# Nanobody mutants at the surface of a Bacteroidota acylphosphatase

The target was an acylphosphatase from Bacteroidota, one of a family of small enzymes that hydrolyze acyl phosphates. Its binding site lay mainly on two helical stretches that mixed hydrophobic and charged side chains, with loops and a strand at the margins.

Target sequence: MPIAFEITIKGKVQGVFYRASTRDKATELGISGWCMNLDNGDVLIHAEGERVDLNALLLWCKVGPPKAKVDQVLHRETELKNYSGFRIRRA

Starting nanobody (VHH) sequence: EVQLLESGGGEVQPGGSLRLSCAASGFTVSDGLMSWYRQAPGKQREWVSVIFRDGTTVYAESVKGRFTISRDNAKNTLYLQMSSLRAEDTAVYYCTSRLKRPDSDFDKNQYWGQGTLVTVKP

Modelled complex:
């Protein structure tokens, strides 16, 4: 049964292909939702899928793409919105 | 037809090592998201490790530093190298894959092997 996480990524995570890499990993995991850059330098992710797949995404988020420096990954369970696919959003 | 066949399980002493193999047919291992799961007696199935299509690897905290996931494209085989084994690693280990479907934004089909038993003697 799908659930939803809101995930906040802190660090050197903008301008390093973080959002594009997140979309690719989420798509491979069967996760829907979106990710976006925030004005404070964070990346925000809304991810929907099976708990086991979301946990794998969270662990990948701690690493990120090669040029990222991930300082912190925060998550909380949130409301399902039933998105189709995974897309990059603009702020 | 997609098939996954695990091997390499067995009994081992604590602190020992084993290498599990998963022979794949019906697809190329580098085209799939490849994972290992395990299920201990009386417990829920848990995720162990994944190798993404681009070669990025991720591990559950309980196995990080002791287990290594890898693939050999020439042999079309996924591996799990296990070291520093503990009693809590006793489980049936499953190879899985997710494959991209042309008609979907997601890799929806997840395929499973039959499993191979690893027993770490107390």
């Amino acid at each position: 049964m799908p659930i939803a996480f809101e995930i906040t990524i802190k660090g050197k995570v903008q301008g390093v292909f973080y959002r594009a890499s997140t979309r690719d990993k989420a798509t491979e995991l069967g996760i829907s939702g979106w990710c976006m850059n925030l004005d404070n330098g964070d990346v925000l992710i809304h991810a929907e899928g099976e708990r086991v797949d979301l946990n794998a995404l969270l662990l990948w988020c701690k690493v990120g793409p090669p040029k990222a420096k991930v300082d912190q990954v925060l998550h909380r369970e949130t409301e399902l919105k039933n998105y189709s696919g995974f897309r990059i959003r603009r702020a | 037809e997609v098939q996954l066949l695990e091997s390499g399980g067995g009994e081992v002493q604590p602190g020992g090592s084993l290498r599990l193999s998963c022979a794949a047919s019906g697809f190329t291992v580098s085209d799939g998201l490849m994972s290992w799961y395990r299920q201990a007696p009386g417990k829920q199935r848990e995720w162990v490790s994944v190798i993404f299509r681009d070669g990025t690897t991720v591990y559950a905290e309980s196995v990080k530093g002791r287990f290594t996931i890898s693939r050999d494209n020439a042999k079309n085989t996924l591996y799990l190298q296990m070291s520093s084994l503990r009693a809590e690693d006793t489980a049936v280990y499953y190879c899985t894959s997710r494959l991209k479907r042309p008609d979907s934004d997601f890799d929806k089909n997840q395929y499973w092997g039959q499993g191979t038993l690893v027993t770490v003697k107390p």

All structures and effects on binding were computed estimates, and none was measured. Residues were numbered sequentially along each chain, without an antibody numbering scheme. Each mutant was made from, and compared with, the best design up to that point, called the template.

## The helical face

In the starting design, binder F52 in CDR2 lay against target K25, E28, L29 and W60, while binder L33 in CDR1 also met E28 and L29. Binder Y37 and W47 in the framework, together with V58 in CDR2, covered target V52, A56, L59 and W60. Salt bridges joined binder R53, D54 and R98 to target E28, K25 and D53, respectively.

Between the template and the L33R+Y59D mutant, neither was predicted to be the better binder. Binder R33 gave up leucine's packing against target L29 but stayed against E28 and hydrogen-bonded to its backbone. Binder position 59 only grazed target L59 in either form. Elsewhere, target D53 lost its salt bridge to binder R98 and gained a hydrogen bond from binder Y37, while binder E61 and R98 settled against target L59 and L29, respectively. These changes may have offset one another, and the template was retained.

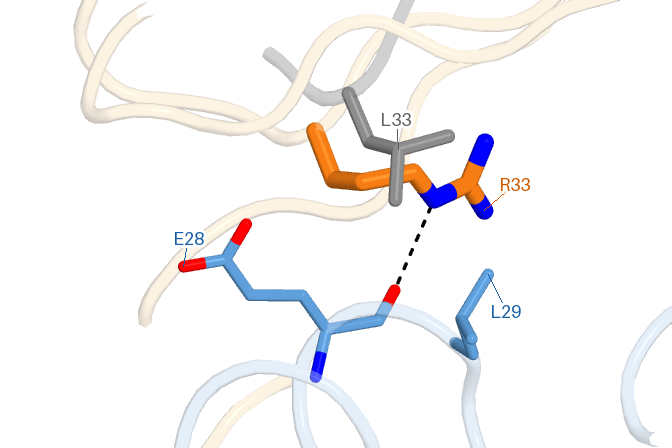
Binder L33R beside target E28 and L29, with the old side chain in gray, the new one in orange and target residues in blue. Dashes in these pictures mark polar contacts in a single prediction; the text goes by what most predictions agree on, which may be fewer bonds.

With R53N+V58L, the binder was predicted to hold the target less firmly. Binder R53 had engaged target E28 through packing, a salt bridge and a backbone hydrogen bond, and binder V58 had rested on target L59 and W60. The mutant could not be placed reliably, so neither the lost charge nor the bulkier leucine could be singled out.

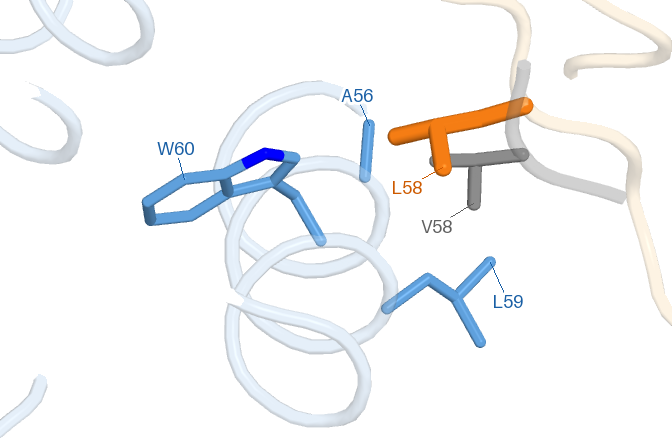
Binder V58L near target A56, L59 and W60.

## CDR2 and position 98 of CDR3

R98Y was tried, and modelled binding dropped sharply. Binder R98 had both paired with target D53 and hydrogen-bonded to the backbone of target L29. No dependable complex was obtained, but a rigid, neutral tyrosine could not have preserved the salt bridge, a plausible cause of the loss.

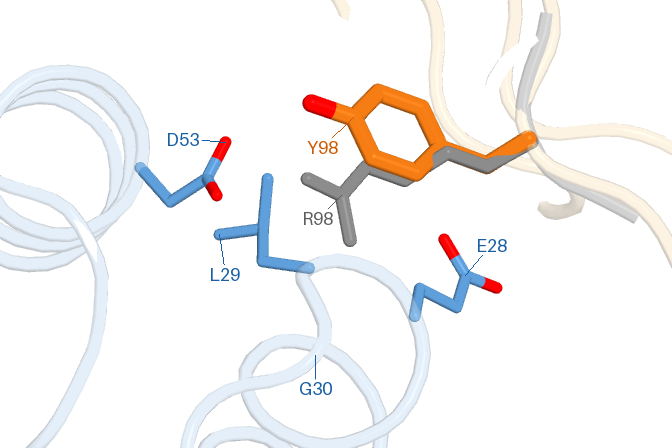
Binder R98Y, overlaid on the template's pose, with target E28, L29, G30 and D53.

Of the template and the T56G+R98K mutant, the better predicted binder was the template. Glycine removed the side chain that had leaned on target K25 and may have loosened CDR2, while lysine kept the charge at binder position 98 with a shorter reach. The mutant's placement was uncertain, and the two effects could not be separated.

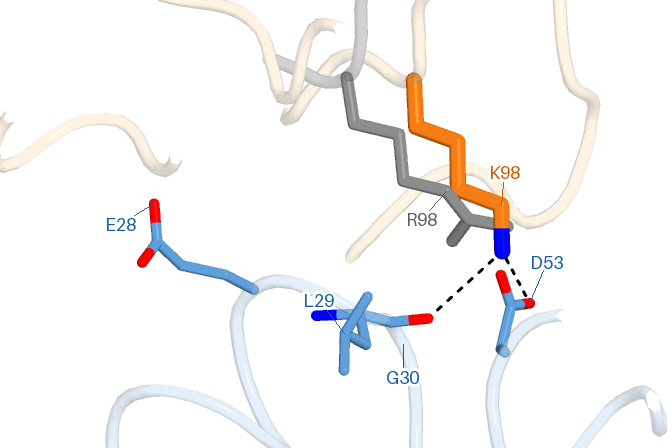
Binder R98K near target E28, L29, G30 and D53.

With F52H+T56V, the binder's computed hold on the target was far weaker. A smaller, more polar ring replaced the phenylalanine that had spanned target K25, E28, L29 and W60, and valine removed a hydroxyl beside target K25. Poorer hydrophobic packing was a reasonable explanation, although no trustworthy structure was available to support it.

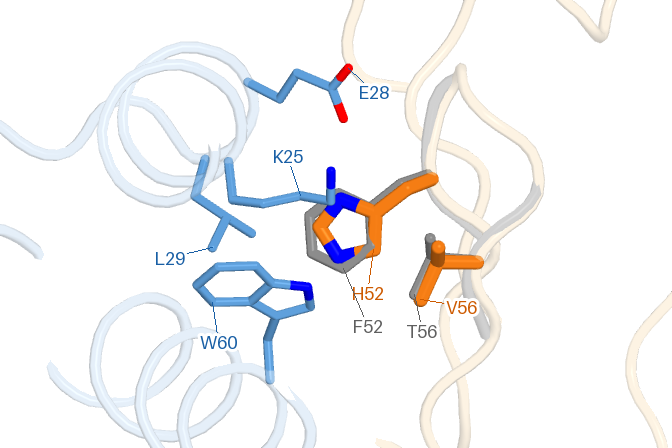
Binder F52H+T56V, superimposed on the template's pose, with target K25, E28, L29 and W60.

When R53S+R98K was introduced, predicted binding rose. Binder S53 kept the backbone hydrogen bond to target E28 and exchanged arginine's salt bridge and packing for a further hydrogen bond to that glutamate. Binder K98 preserved the links to target D53 and the L29 backbone, which suggested that the earlier T56G+R98K loss owed something to the glycine. This mutant became the template.

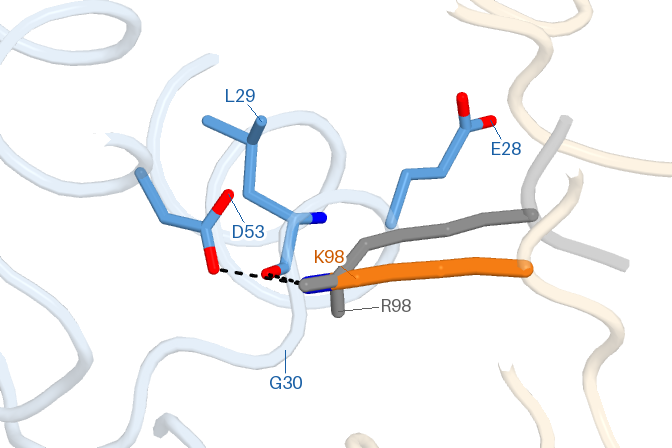
Binder R98K with target E28, L29, G30 and D53 alongside.

Set against that template, T56Q+D105E was by far the better predicted binder. Binder T56 had only rested against target K25, whereas the longer Q56 kept that contact and hydrogen-bonded to both target K25 and W60. Binder position 105 made no lasting contact before or after, although neighboring F106 shifted from target T27 to G85. The glutamine amide offered the more direct explanation, but the mutations came together, and both were carried forward.

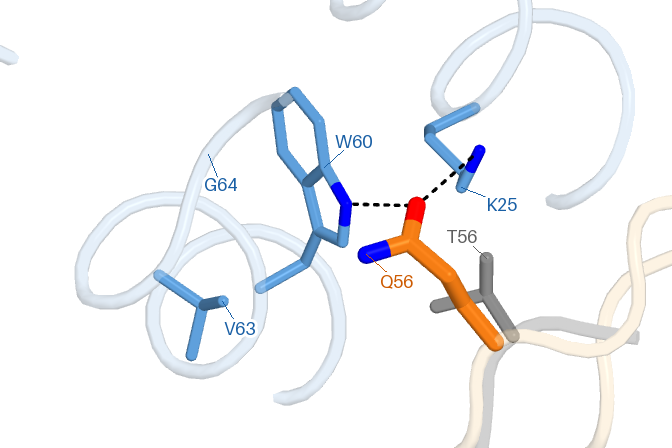
Binder T56Q among target K25, W60, V63 and G64.

With the reversion S53R, the binder was expected to grip the target less firmly. Arginine recovered its salt bridge and packing with target E28 but lost the hydrogen bond made by serine. This single change showed that serine was preferred here, perhaps because a short hydroxyl side chain met the glutamate without the cost of ordering a long, flexible one. Binder S53 was kept.

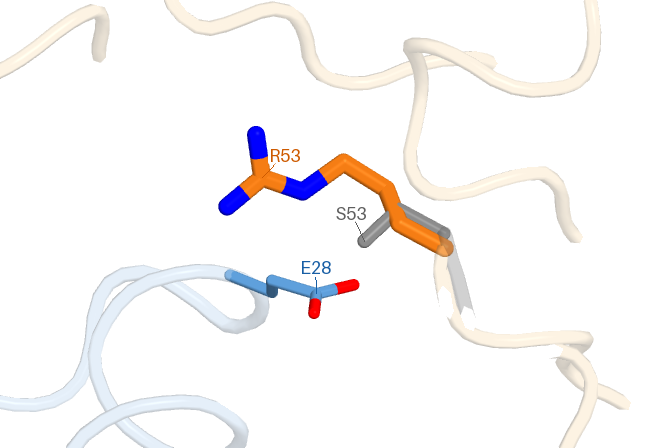
Binder S53R beside target E28.

## The CDR3 edge and the center of the site

Q56I+F106L was tried, and computed binding fell steeply. Binder I56 still lay against target K25, but its hydrocarbon side chain could not hydrogen-bond to K25 or W60. Binder L106 lost the contact that phenylalanine had made with target G85 and found no stable alternative. Either loss could have contributed.

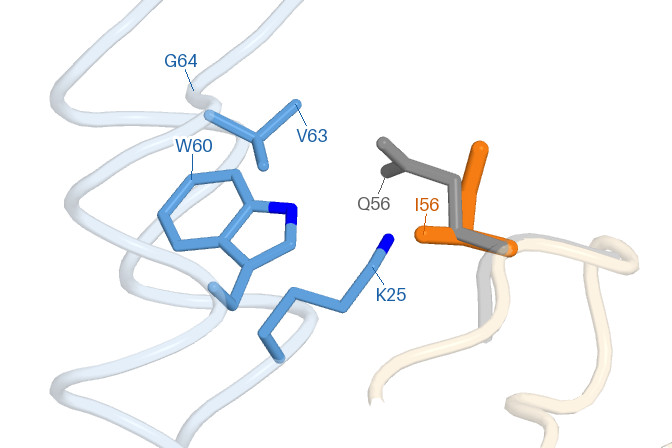
Binder Q56I among target K25, W60, V63 and G64.

Of the template and the F106W+K108T mutant, neither had a predicted advantage. Binder W106 rested on target G85 as phenylalanine had, while T108 exchanged lysine's packing against target T27 for glancing contact with T27 and G30. This edge appeared to have room for a larger ring, at least in this pairing. The template was unchanged.

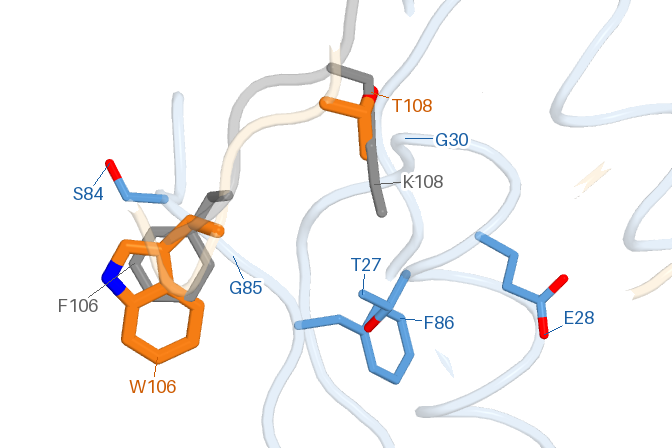
Binder F106W+K108T near target T27, E28, G30, S84, G85 and F86.

With Y59S+K98V, the modelled hold on the target was much less firm. Binder Y59 had merely brushed target L59, whereas binder K98 had paired with target D53, lain against L29 and bonded to its backbone. A short, uncharged valine could supply neither polar interaction, making it the likelier cause, although the mutant's binding orientation was unresolved.

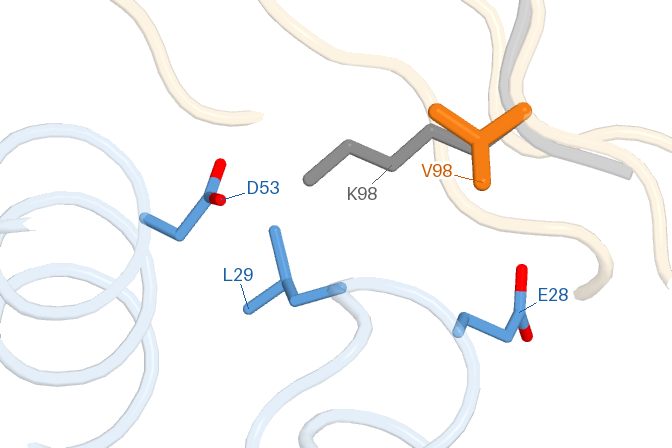
Binder K98V, placed on the template's pose, with target E28, L29 and D53.

Q56V was tested alone, and predicted binding dropped by a wide margin. Like isoleucine, valine stayed against target K25 but lost the hydrogen bonds to K25 and W60. Binder F106 also came away from target G85. Packing at position 56 thus seemed a poor substitute for a polar group with enough reach to meet both partners.

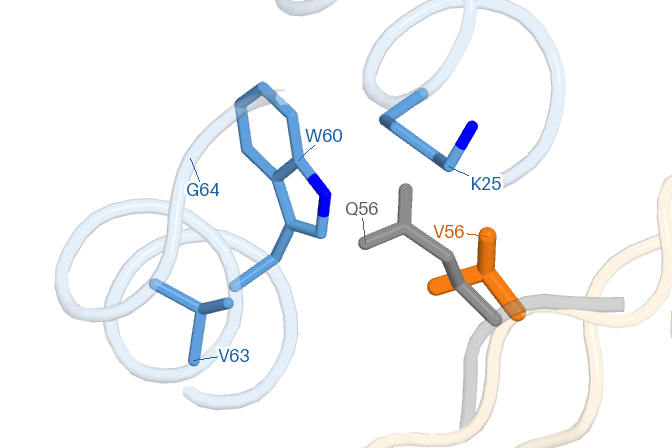
Binder Q56V among target K25, W60, V63 and G64.

Between the template and L33K+F52V, the template was much the stronger predicted binder. Binder L33 and F52 had jointly covered target E28 and L29, with F52 also reaching target K25. Adding a charge while removing the aromatic ring probably disrupted this nonpolar cluster, but the mutant gave no reliable complex in which to check.

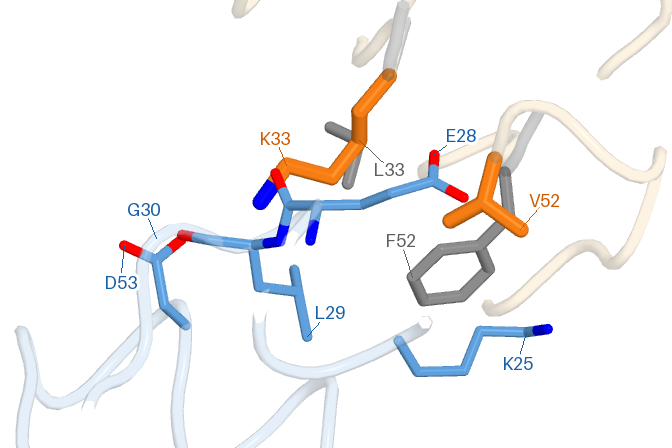
Binder L33K+F52V, overlaid on the template's pose, with target K25, E28, L29, G30 and D53.

## CDR3 and the end of CDR2

With K98D+F106L, the binder was predicted to hold the target far less firmly. Aspartate put a negative charge where lysine had paired with target D53, and leucine removed the ring that had met target G85. The new contacts could not be established. Repulsion was a plausible cause, though F106L had also been present in another heavily weakened mutant.

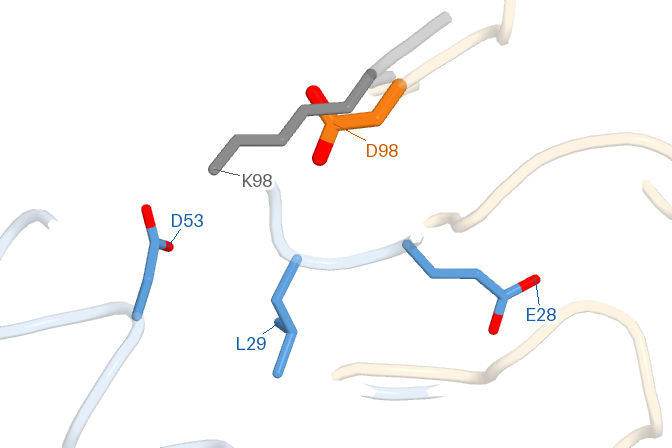
Binder K98D near target E28, L29 and D53.

K108V was tried, and modelled binding rose. Binder K108 had leaned on target T27, whereas V108 lay against target G30. Because glycine leaves the backbone exposed, a compact nonpolar side chain may have fitted there more snugly than a long, charged one. This mutant became the template.

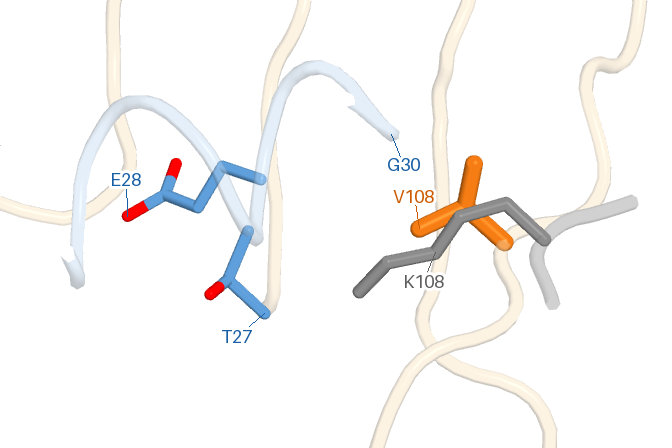
Binder K108V beside target T27, E28 and G30.

Of the new template and V58A+F106I, the template was the far better binder in the predictions. Binder V58 had covered target L59 and W60, but alanine only skimmed L59. Binder I106 kept contact with target G85 and added S84. Uncovering the hydrophobic patch seemed the simpler explanation, though a cost from losing the aromatic ring could not be excluded.

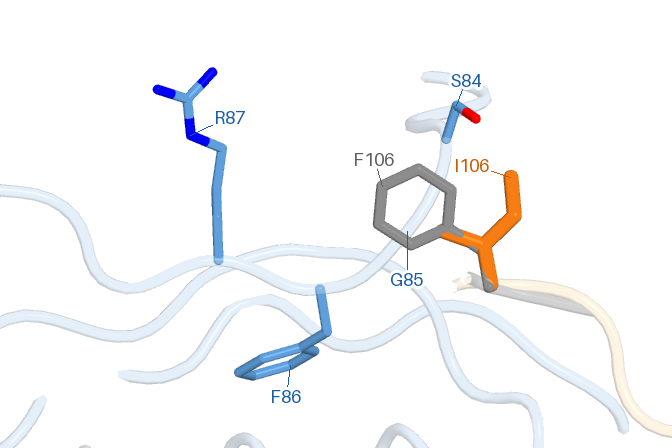
Binder F106I near target S84, G85, F86 and R87.

With Y59R+E105D, the binder was expected to hold the target about as firmly as before. Binder R59, like tyrosine, scarcely reached target L59, and binder D105 made only a faint contact with target T27, where glutamate had made no steady one. Both positions appeared peripheral, which supported T56Q as the main source of the earlier T56Q+D105E gain. The template was retained.

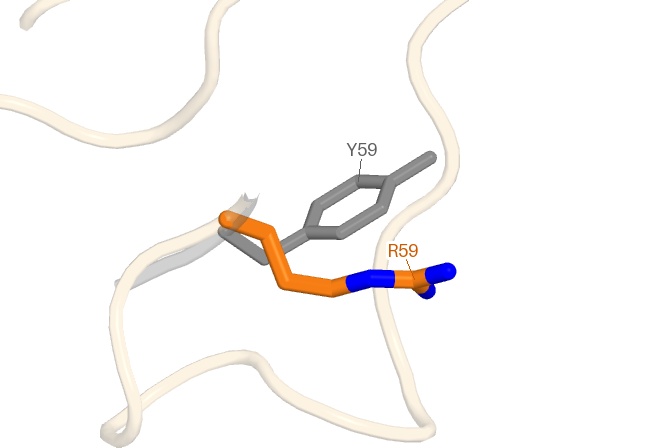
Binder Y59R, with no target residue near enough to be drawn.

## The complete interface

The best design overall carried R53S+T56Q+R98K+D105E+K108V and was predicted to bind far better than the start. Its interface was modelled with confidence and also showed a hydrogen bond from binder Q56 to the backbone of target G64.

Final nanobody sequence: EVQLLESGGGEVQPGGSLRLSCAASGFTVSDGLMSWYRQAPGKQREWVSVIFSDGQTVYAESVKGRFTISRDNAKNTLYLQMSSLRAEDTAVYYCTSKLKRPDSEFDVNQYWGQGTLVTVKP

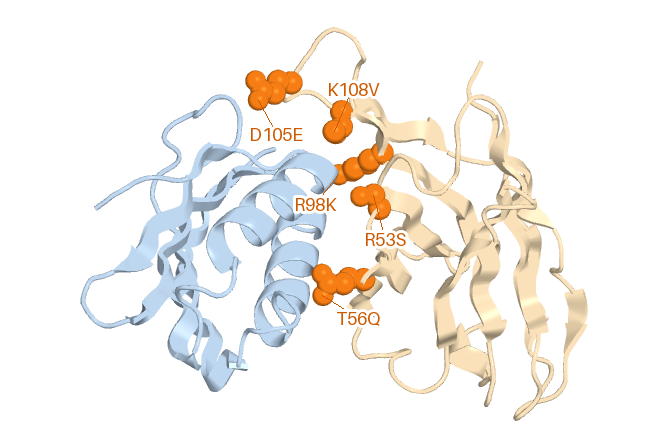
The whole final complex, with the target in pale blue, the binder in pale orange and side chains that differ from the start as orange spheres.

The predictions favored nonpolar cover over the target's helices, bordered by polar groups of suitable length. The cover came from binder F52 over target L29 and W60 and binder V58 over target L59 and W60, supported by binder L33. Mutants that replaced F52 or V58 all fared worse, though each carried a second mutation. Binder Y37, W47 and D54 held their starting contacts in the final design but were never varied.

Among the polar positions, the predictions favored glutamine at binder position 56, reaching target K25 and W60, and serine over arginine at position 53, facing target E28. Binder position 98 was best left positive, as lysine or arginine opposite target D53. At the edge, valine was preferred to lysine at binder position 108, and an aromatic ring was the safest choice at 106, while positions 59 and 105 appeared tolerant. The changes to avoid, by the same predictions, were a neutral or acidic residue at binder position 98, a branched hydrophobic residue at 56, and smaller side chains at 52 or 58.